# Mutational analysis of a nanobody designed against a VapC family toxin

The target was a type II toxin-antitoxin system VapC family toxin from Glycomyces.

Target sequence: MIFYMDSCALIKLIKSESESAALRAWMKGLGAEDAMATSELTELELTRTLTRHGYSAEEASERVNSTLDLLGVVEYTRVVLRTAISYRIQRLGTLDSIHLATAELFRFQLGAFVTYDKELTAAAEHQGLQVIAPGAA

Starting nanobody (VHH) sequence: QVQLVESGGGLVQAGGSLRLSCAASGSRFSIREMGWYRQAPGKQRELVAAIKRSGKINYADSVKGRFTISRDNAKNTVYLQMNSLKPGDTAVYYCNLEIRGLWGVEDYWGQGTQVTVSS

However plausible, the structures and binding effects reported here were computed, not measured.

## CDR3 and CDR1 along target residues 65–75

The first mutant carried Arg100Gln in CDR3 (numbering is sequential along each chain). In the starting design, which served as the initial reference, Arg100 formed a salt bridge with target Asp69 and a hydrogen bond to target Asn65. It also lay against target Leu68 and Val73, pairing with the latter through a backbone hydrogen bond. The predicted affinity of the mutant, set against the reference, came out behind, and the mutation was dropped. No reliable pose was obtained, so it remained unclear whether the lost charge or the altered shape was responsible.

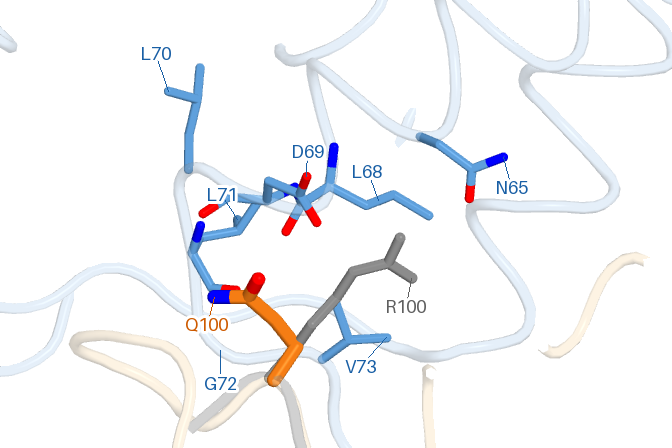
Arg100Gln overlaid on the reference pose near target Asn65, Leu68, Asp69 and Val73, with the old side chain gray, the new one orange and target residues blue. Throughout, dashed lines are the polar contacts of just the one model drawn; the text counts only contacts that most of the models share.

Ser30Arg+Arg100Tyr+Trp103Ile altered the same arginine and two other contact residues. Ser30 had rested on target Val73 and bonded to its backbone, while Trp103 had covered target Glu33, Asp34 and Ala35. The change seemed to hurt predicted binding severely and was not retained. The mutant could not be placed with confidence, and the loss could not be assigned to any one mutation.

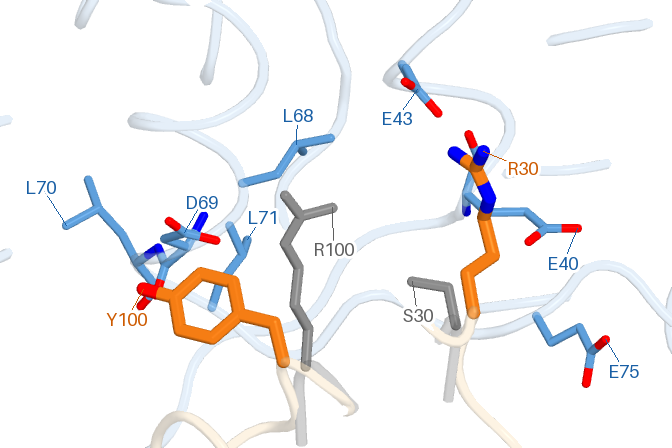
Arg100Tyr and Ser30Arg overlaid on the reference pose, with target Glu40, Glu43, Leu68, Asp69 and Glu75.

Phe29Val shortened a CDR1 side chain that had lain across target Gly72 and Val74. Per the model, binding moved sharply downward, and the reference stood. Although no dependable pose emerged, a likely explanation was that a glycine leaves the target strand open to a broad, flat ring, whereas a short, branched valine cannot cover the same surface.

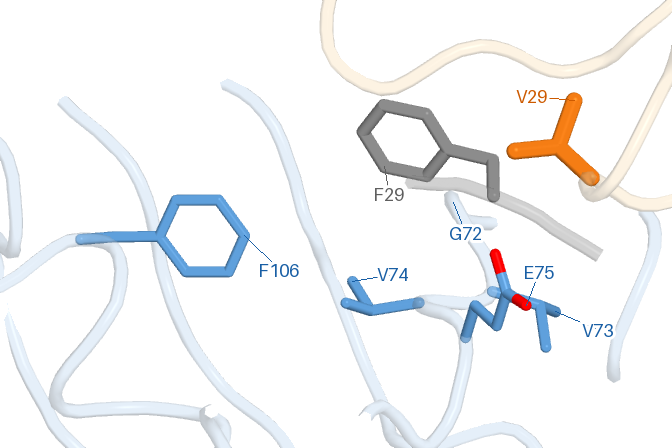
Phe29Val beside target Gly72, Val73, Val74 and Phe106.

Arg100His returned to the residue that engaged target Asn65, Leu68, Asp69 and Val73. The computed outcome for engagement of the target was essentially no change, and arginine was kept. Histidine preserved the backbone pairing with target Val73, hydrogen-bonded to the backbone of target Leu68, and contacted target Leu68, Asp69 and Val73. Binder Ser30 also gained a hydrogen bond to target Glu40. The salt bridge at position 100 thus appeared replaceable, perhaps because the imidazole ring supplied compensating packing and hydrogen bonding that glutamine could not.

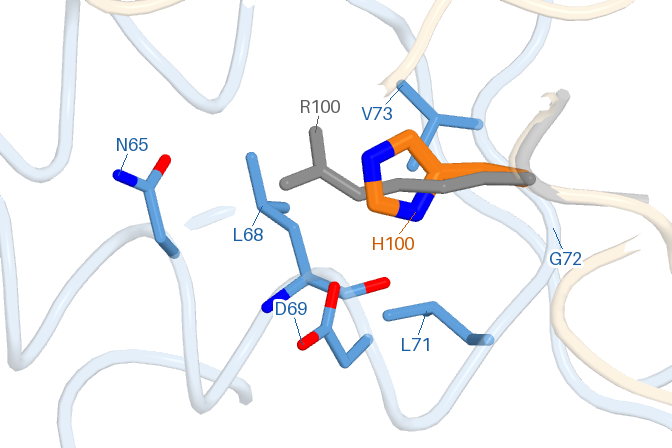
Arg100His among target Asn65, Leu68, Asp69 and Val73.

Val105Ile enlarged a CDR3 residue that had made no persistent contact with the target. In predicted affinity the mutant came out ahead, and it became the reference. Ile105 now reached target Asp69. The extra carbon probably closed a small gap beside this aspartate while preserving the branched shape of valine.

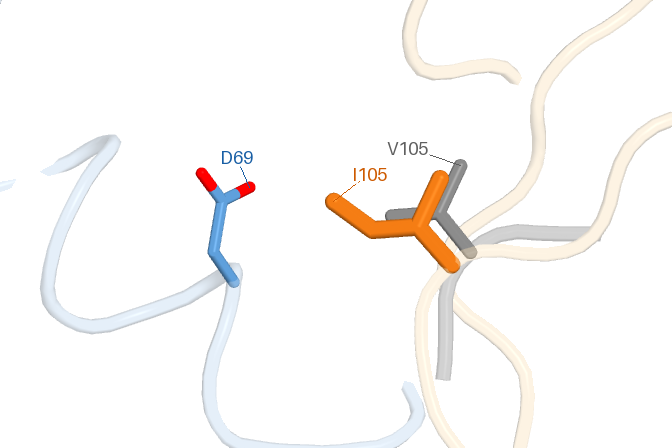
Val105Ile next to target Asp69.

Gly101Trp introduced a bulky side chain where, in the new reference, glycine shared a backbone hydrogen bond with target Gly72. The change appeared to do great harm to modelled binding, and Gly101 stayed. The mutant had no trustworthy pose. The two backbones presumably approached too closely to admit an indole ring, or the loop needed a conformation most accessible to glycine.

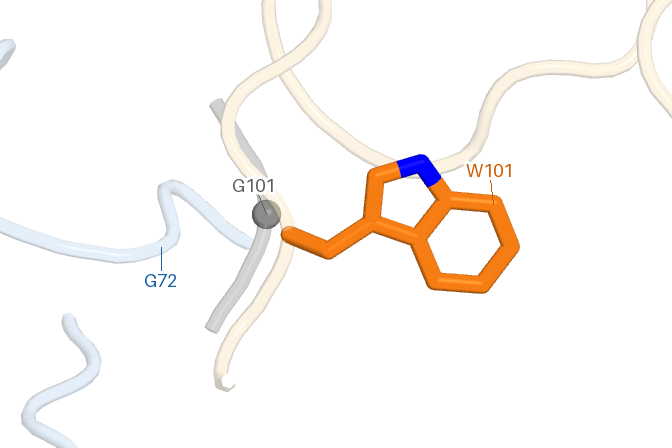
Gly101Trp opposite target Gly72.

Phe29Lys replaced the ring over target Gly72 and Val74 with a flexible, charged chain. Relative to the reference, computed binding fell steeply, and the mutation was discarded. No pose could be assigned with confidence. Together with the valine result, this suggested that the site needed a broad nonpolar surface, and that a positive charge was no substitute despite the target's many acidic residues.

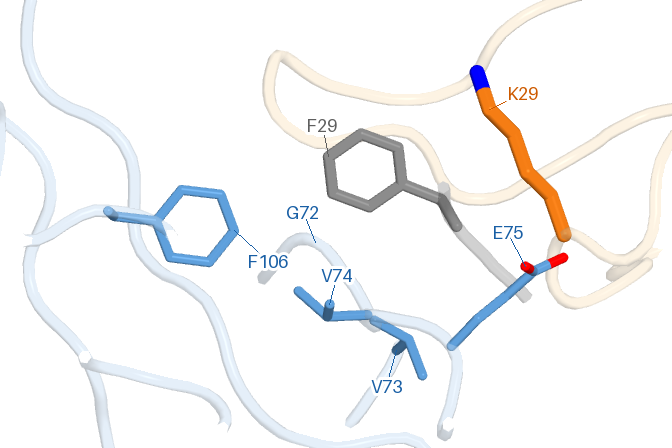
Phe29Lys beside target Gly72, Val74, Glu75 and Phe106.

## CDR1 and CDR2 around target Phe106 and the acidic helices

Arg28Met+Glu33Gly removed two charges from CDR1. In the reference, Arg28 made a backbone hydrogen bond with target Glu75, and binder Glu33 had no stable target contact. The predicted outcome was an improvement, and both mutations were carried forward. Met28 kept the backbone bond and packed against target Phe106, a contact that arginine had shown in the starting design but not in the Val105Ile reference. Gly33 remained out of contact. Methionine is well suited to an aromatic neighbour and may have explained the gain, but an indirect effect of Gly33 could not be excluded.

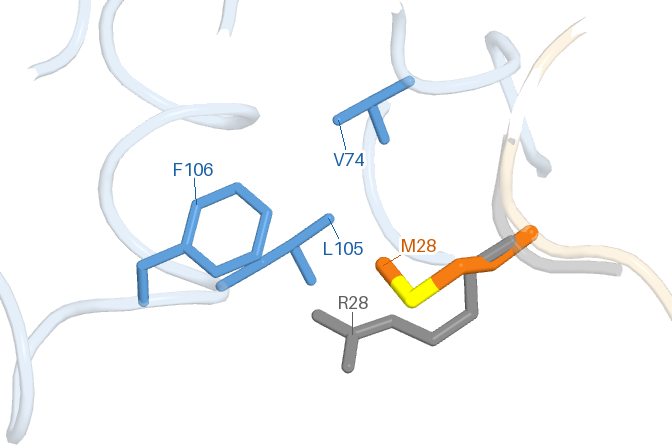
Arg28Met with target Val74, Leu105 and Phe106.

Arg32Ser truncated a CDR1 residue that had leaned on target Asp69 and formed a salt bridge with it. The mutant's expected affinity came out far behind that of the reference, so Arg32 was retained. No reliable complex was predicted. Serine has neither the reach nor the charge to reproduce the interaction, which suggested that this salt bridge was harder to replace than the one from Arg100.

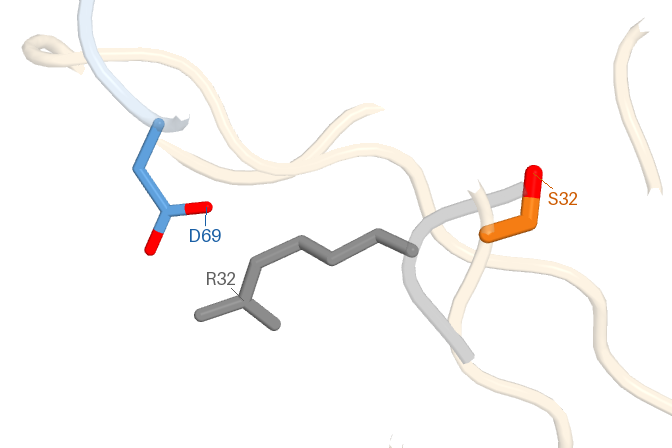
Arg32Ser overlaid on the reference pose beside target Asp69.

Lys52Arg+Ser54Gly+Ile105Val combined two CDR2 mutations with a reversion in CDR3. Lys52 had no lasting target contact, Ser54 only grazed target Ser61 and Asn65, and Ile105 rested on target Asp69. The combination seemed to hurt predicted binding greatly and was set aside. Its pose was uncertain. The reversion probably surrendered the earlier gain, and glycine may have loosened CDR2, but these contributions were not separated.

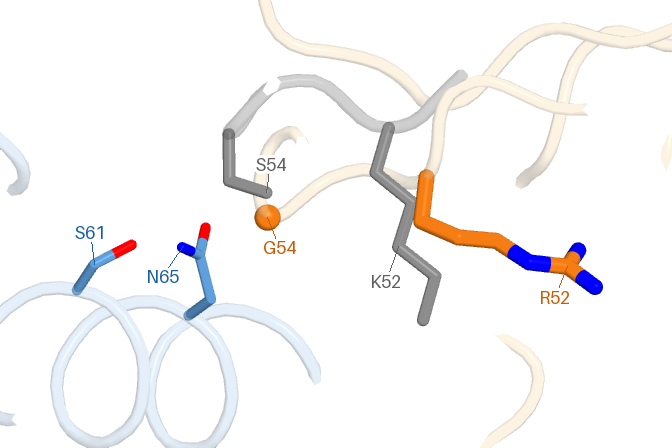
Ser54Gly and Lys52Arg overlaid on the reference pose near target Ser61 and Asn65.

Ser27Asp+Ser30Glu placed two carboxylates in CDR1. Ser27 had marginal contact with target Glu75, and Ser30 lay on target Val73, paired with its backbone. Per the model, binding moved far downward, leaving the reference unchanged. The mutant gave no convincing pose. Repulsion was a plausible cause, since target Glu40, Glu43 and Glu75 all lay nearby, although either mutation could have dominated.

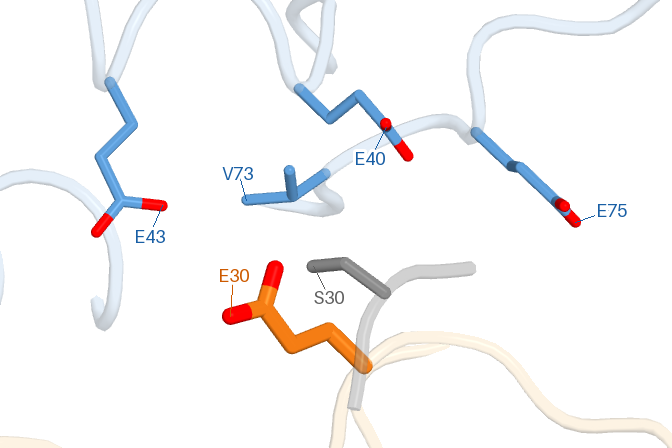
Ser30Glu with target Glu40, Glu43, Val73 and Glu75.

## The target strands and their flanks

Phe29Leu+Leu102Asp changed two hydrophobic contacts, those of Phe29 with target Gly72 and Val74 and of CDR3 Leu102 with target Ile2 and Ala35. The modelled outcome for target engagement was a large loss, and neither mutation was kept. New contacts could not be established. Burying aspartate against nonpolar residues would be costly, and leucine may have replaced the ring poorly, but neither was tested alone.

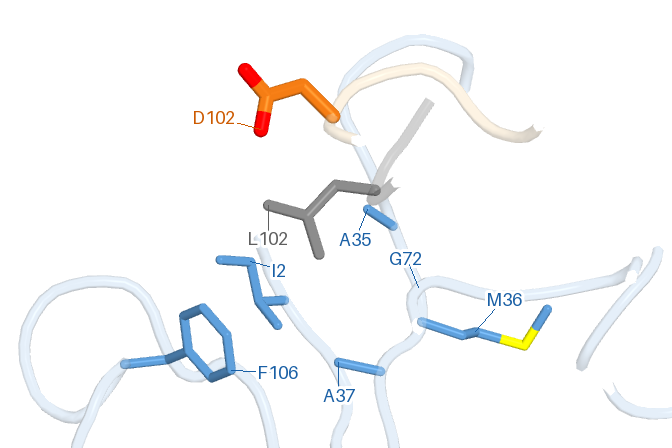
Leu102Asp overlaid on the reference pose among target Ile2, Ala35, Met36 and Ala37.

Met28Ile+Arg53Ala+Leu102Ser involved all three CDRs. Met28 had contacted target Phe106 and the backbone of target Glu75, Arg53 had formed salt bridges with target Glu40 and Glu43, and Leu102 had covered target Ile2 and Ala35. Predicted affinity came out far behind the reference, and the mutant was abandoned. In the absence of a credible pose, the simultaneous removal of charge pairing and nonpolar surface was only a likely explanation.

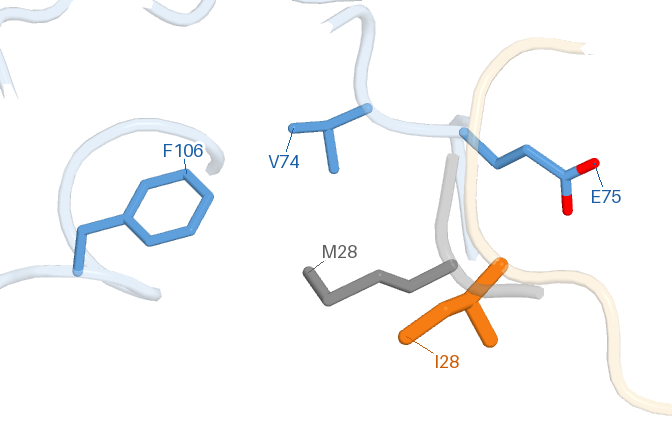
Met28Ile overlaid on the reference pose beside target Val74, Glu75 and Phe106.

Phe29Ser+Ser30Pro altered adjacent residues that together spanned target Gly72, Val73 and Val74. The change appeared very damaging to computed binding and was not adopted. The mutant's placement was unresolved. Serine lacks the aromatic surface, and proline cannot donate a backbone hydrogen bond, so either might have disrupted the association with the target strand.

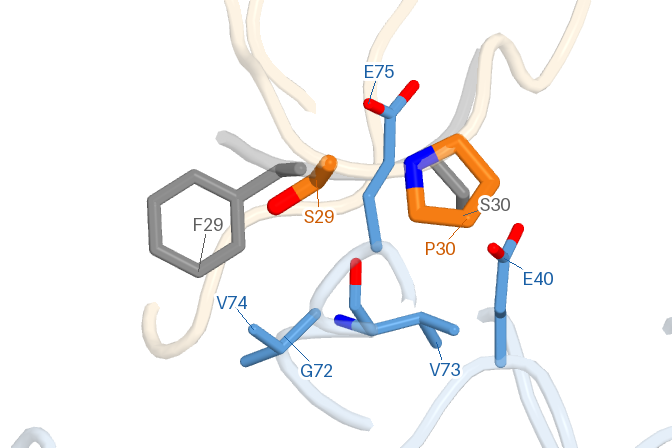
Ser30Pro and Phe29Ser overlaid on the reference pose, with target Glu40 and Gly72 through Glu75.

In Ser27Val+Gly101Lys+Ile105Glu, the original residues had respectively brushed target Glu75, bonded to the backbone of target Gly72 and contacted target Asp69. Modelled binding dropped markedly, and the reference was retained. Val27 still only brushed target Glu75. Lys101 lost the backbone bond and scarcely met target Gly72, Glu105 made no consistent contact, and binder Leu102 no longer lay against target Ala35. CDR3 had probably been displaced, perhaps by the new side chain at position 101 or by repulsion between Glu105 and target Asp69.

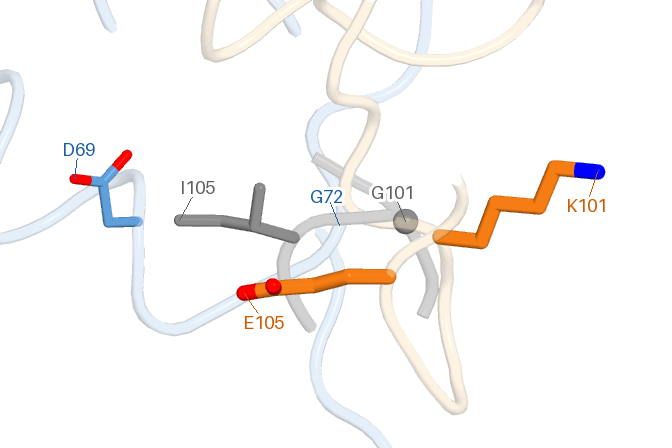
Gly101Lys and Ile105Glu with target Asp69 and Gly72.

Gly101Asp changed only the glycine that paired with target Gly72. The predicted outcome for engagement was a loss, and glycine was again kept. Asp101 made glancing contact with target Leu71 and Gly72 without the backbone bond, while binder Arg53 gained packing against target Glu43. Because aromatic, basic and acidic replacements had all accompanied losses, position 101 seemed to be constrained by space or backbone geometry more than by charge.

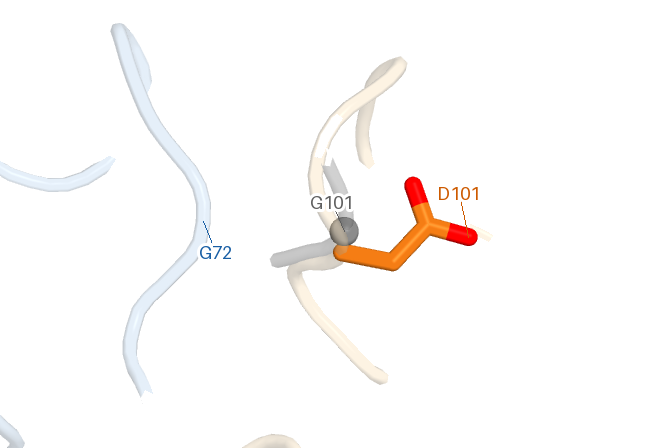
Gly101Asp opposite target Gly72.

Ser30Thr+Ile31Pro+Asp107Glu altered the serine that lay on target Val73 and bonded to its backbone, along with two residues lacking regular target contacts. Set against the reference, the mutant came out ahead in predicted affinity, and all three mutations were adopted. Thr30 kept the backbone bond and packed against target Glu40 and Glu75, whereas Pro31 and Glu107 stayed out of contact. Binder Phe29 extended onto target Val73. Binder Arg53 exchanged its salt bridge with target Glu43 for packing on that residue and gained a hydrogen bond to target Asn65. The threonine methyl may have improved the fit and proline may have stiffened CDR1, but no single mutation could be credited.

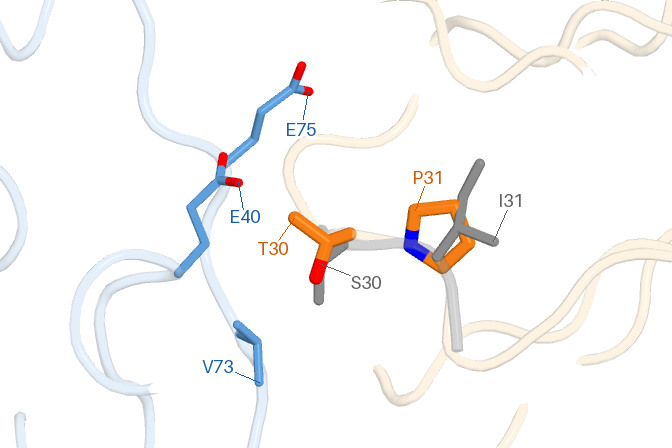
Ser30Thr and Ile31Pro near target Glu40, Val73 and Glu75.

## The interface as a whole

The best design carried Arg28Met+Ser30Thr+Ile31Pro+Glu33Gly+Val105Ile+Asp107Glu. It was predicted to bind far better than the starting nanobody, and its interface was modelled with confidence.

Final sequence: QVQLVESGGGLVQAGGSLRLSCAASGSMFTPRGMGWYRQAPGKQRELVAAIKRSGKINYADSVKGRFTISRDNAKNTVYLQMNSLKPGDTAVYYCNLEIRGLWGIEEYWGQGTQVTVSS

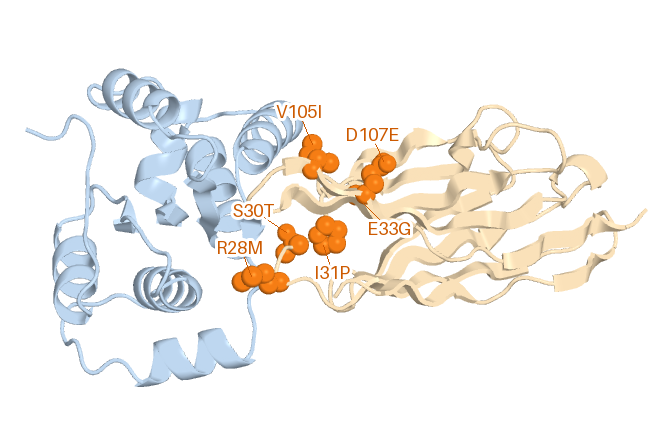
The final complex, with the target pale blue, the binder pale orange and side chains that differ from the start as orange spheres.

The predictions favored a binder that paired its CDR1 backbone with the target strand, position 28 with target Glu75 and position 30 with target Val73, and covered the adjoining nonpolar surface. In the best design, Met28 lay on target Val74 and Phe106, Phe29 spread its ring over target Gly72 to Val74, and position 30 was small and uncharged. CDR3 added large hydrophobic side chains, Leu102 on target Ile2 and Ala35 and Trp103 on target Glu33 to Ala35, although these two were varied only in combinations.

Toward the acidic helices, the predictions favored arginine at position 32 and, less directly, at position 53. Both formed salt bridges with target Asp69 in the final model. Position 100 accepted arginine or histidine, and the final Arg100 bonded to the backbone of target Asp69 and Leu70. Glycine was preferred at position 101, and isoleucine over valine at 105, though neither was among the final model's principal contacts.

The changes most clearly disfavored were a small or charged residue at position 29, serine at 32, glutamine at 100 and an added side chain at 101. Combined mutants also argued, less conclusively, against acidic residues at positions 27, 30 and 105, arginine or proline at 30, and polar residues at 102.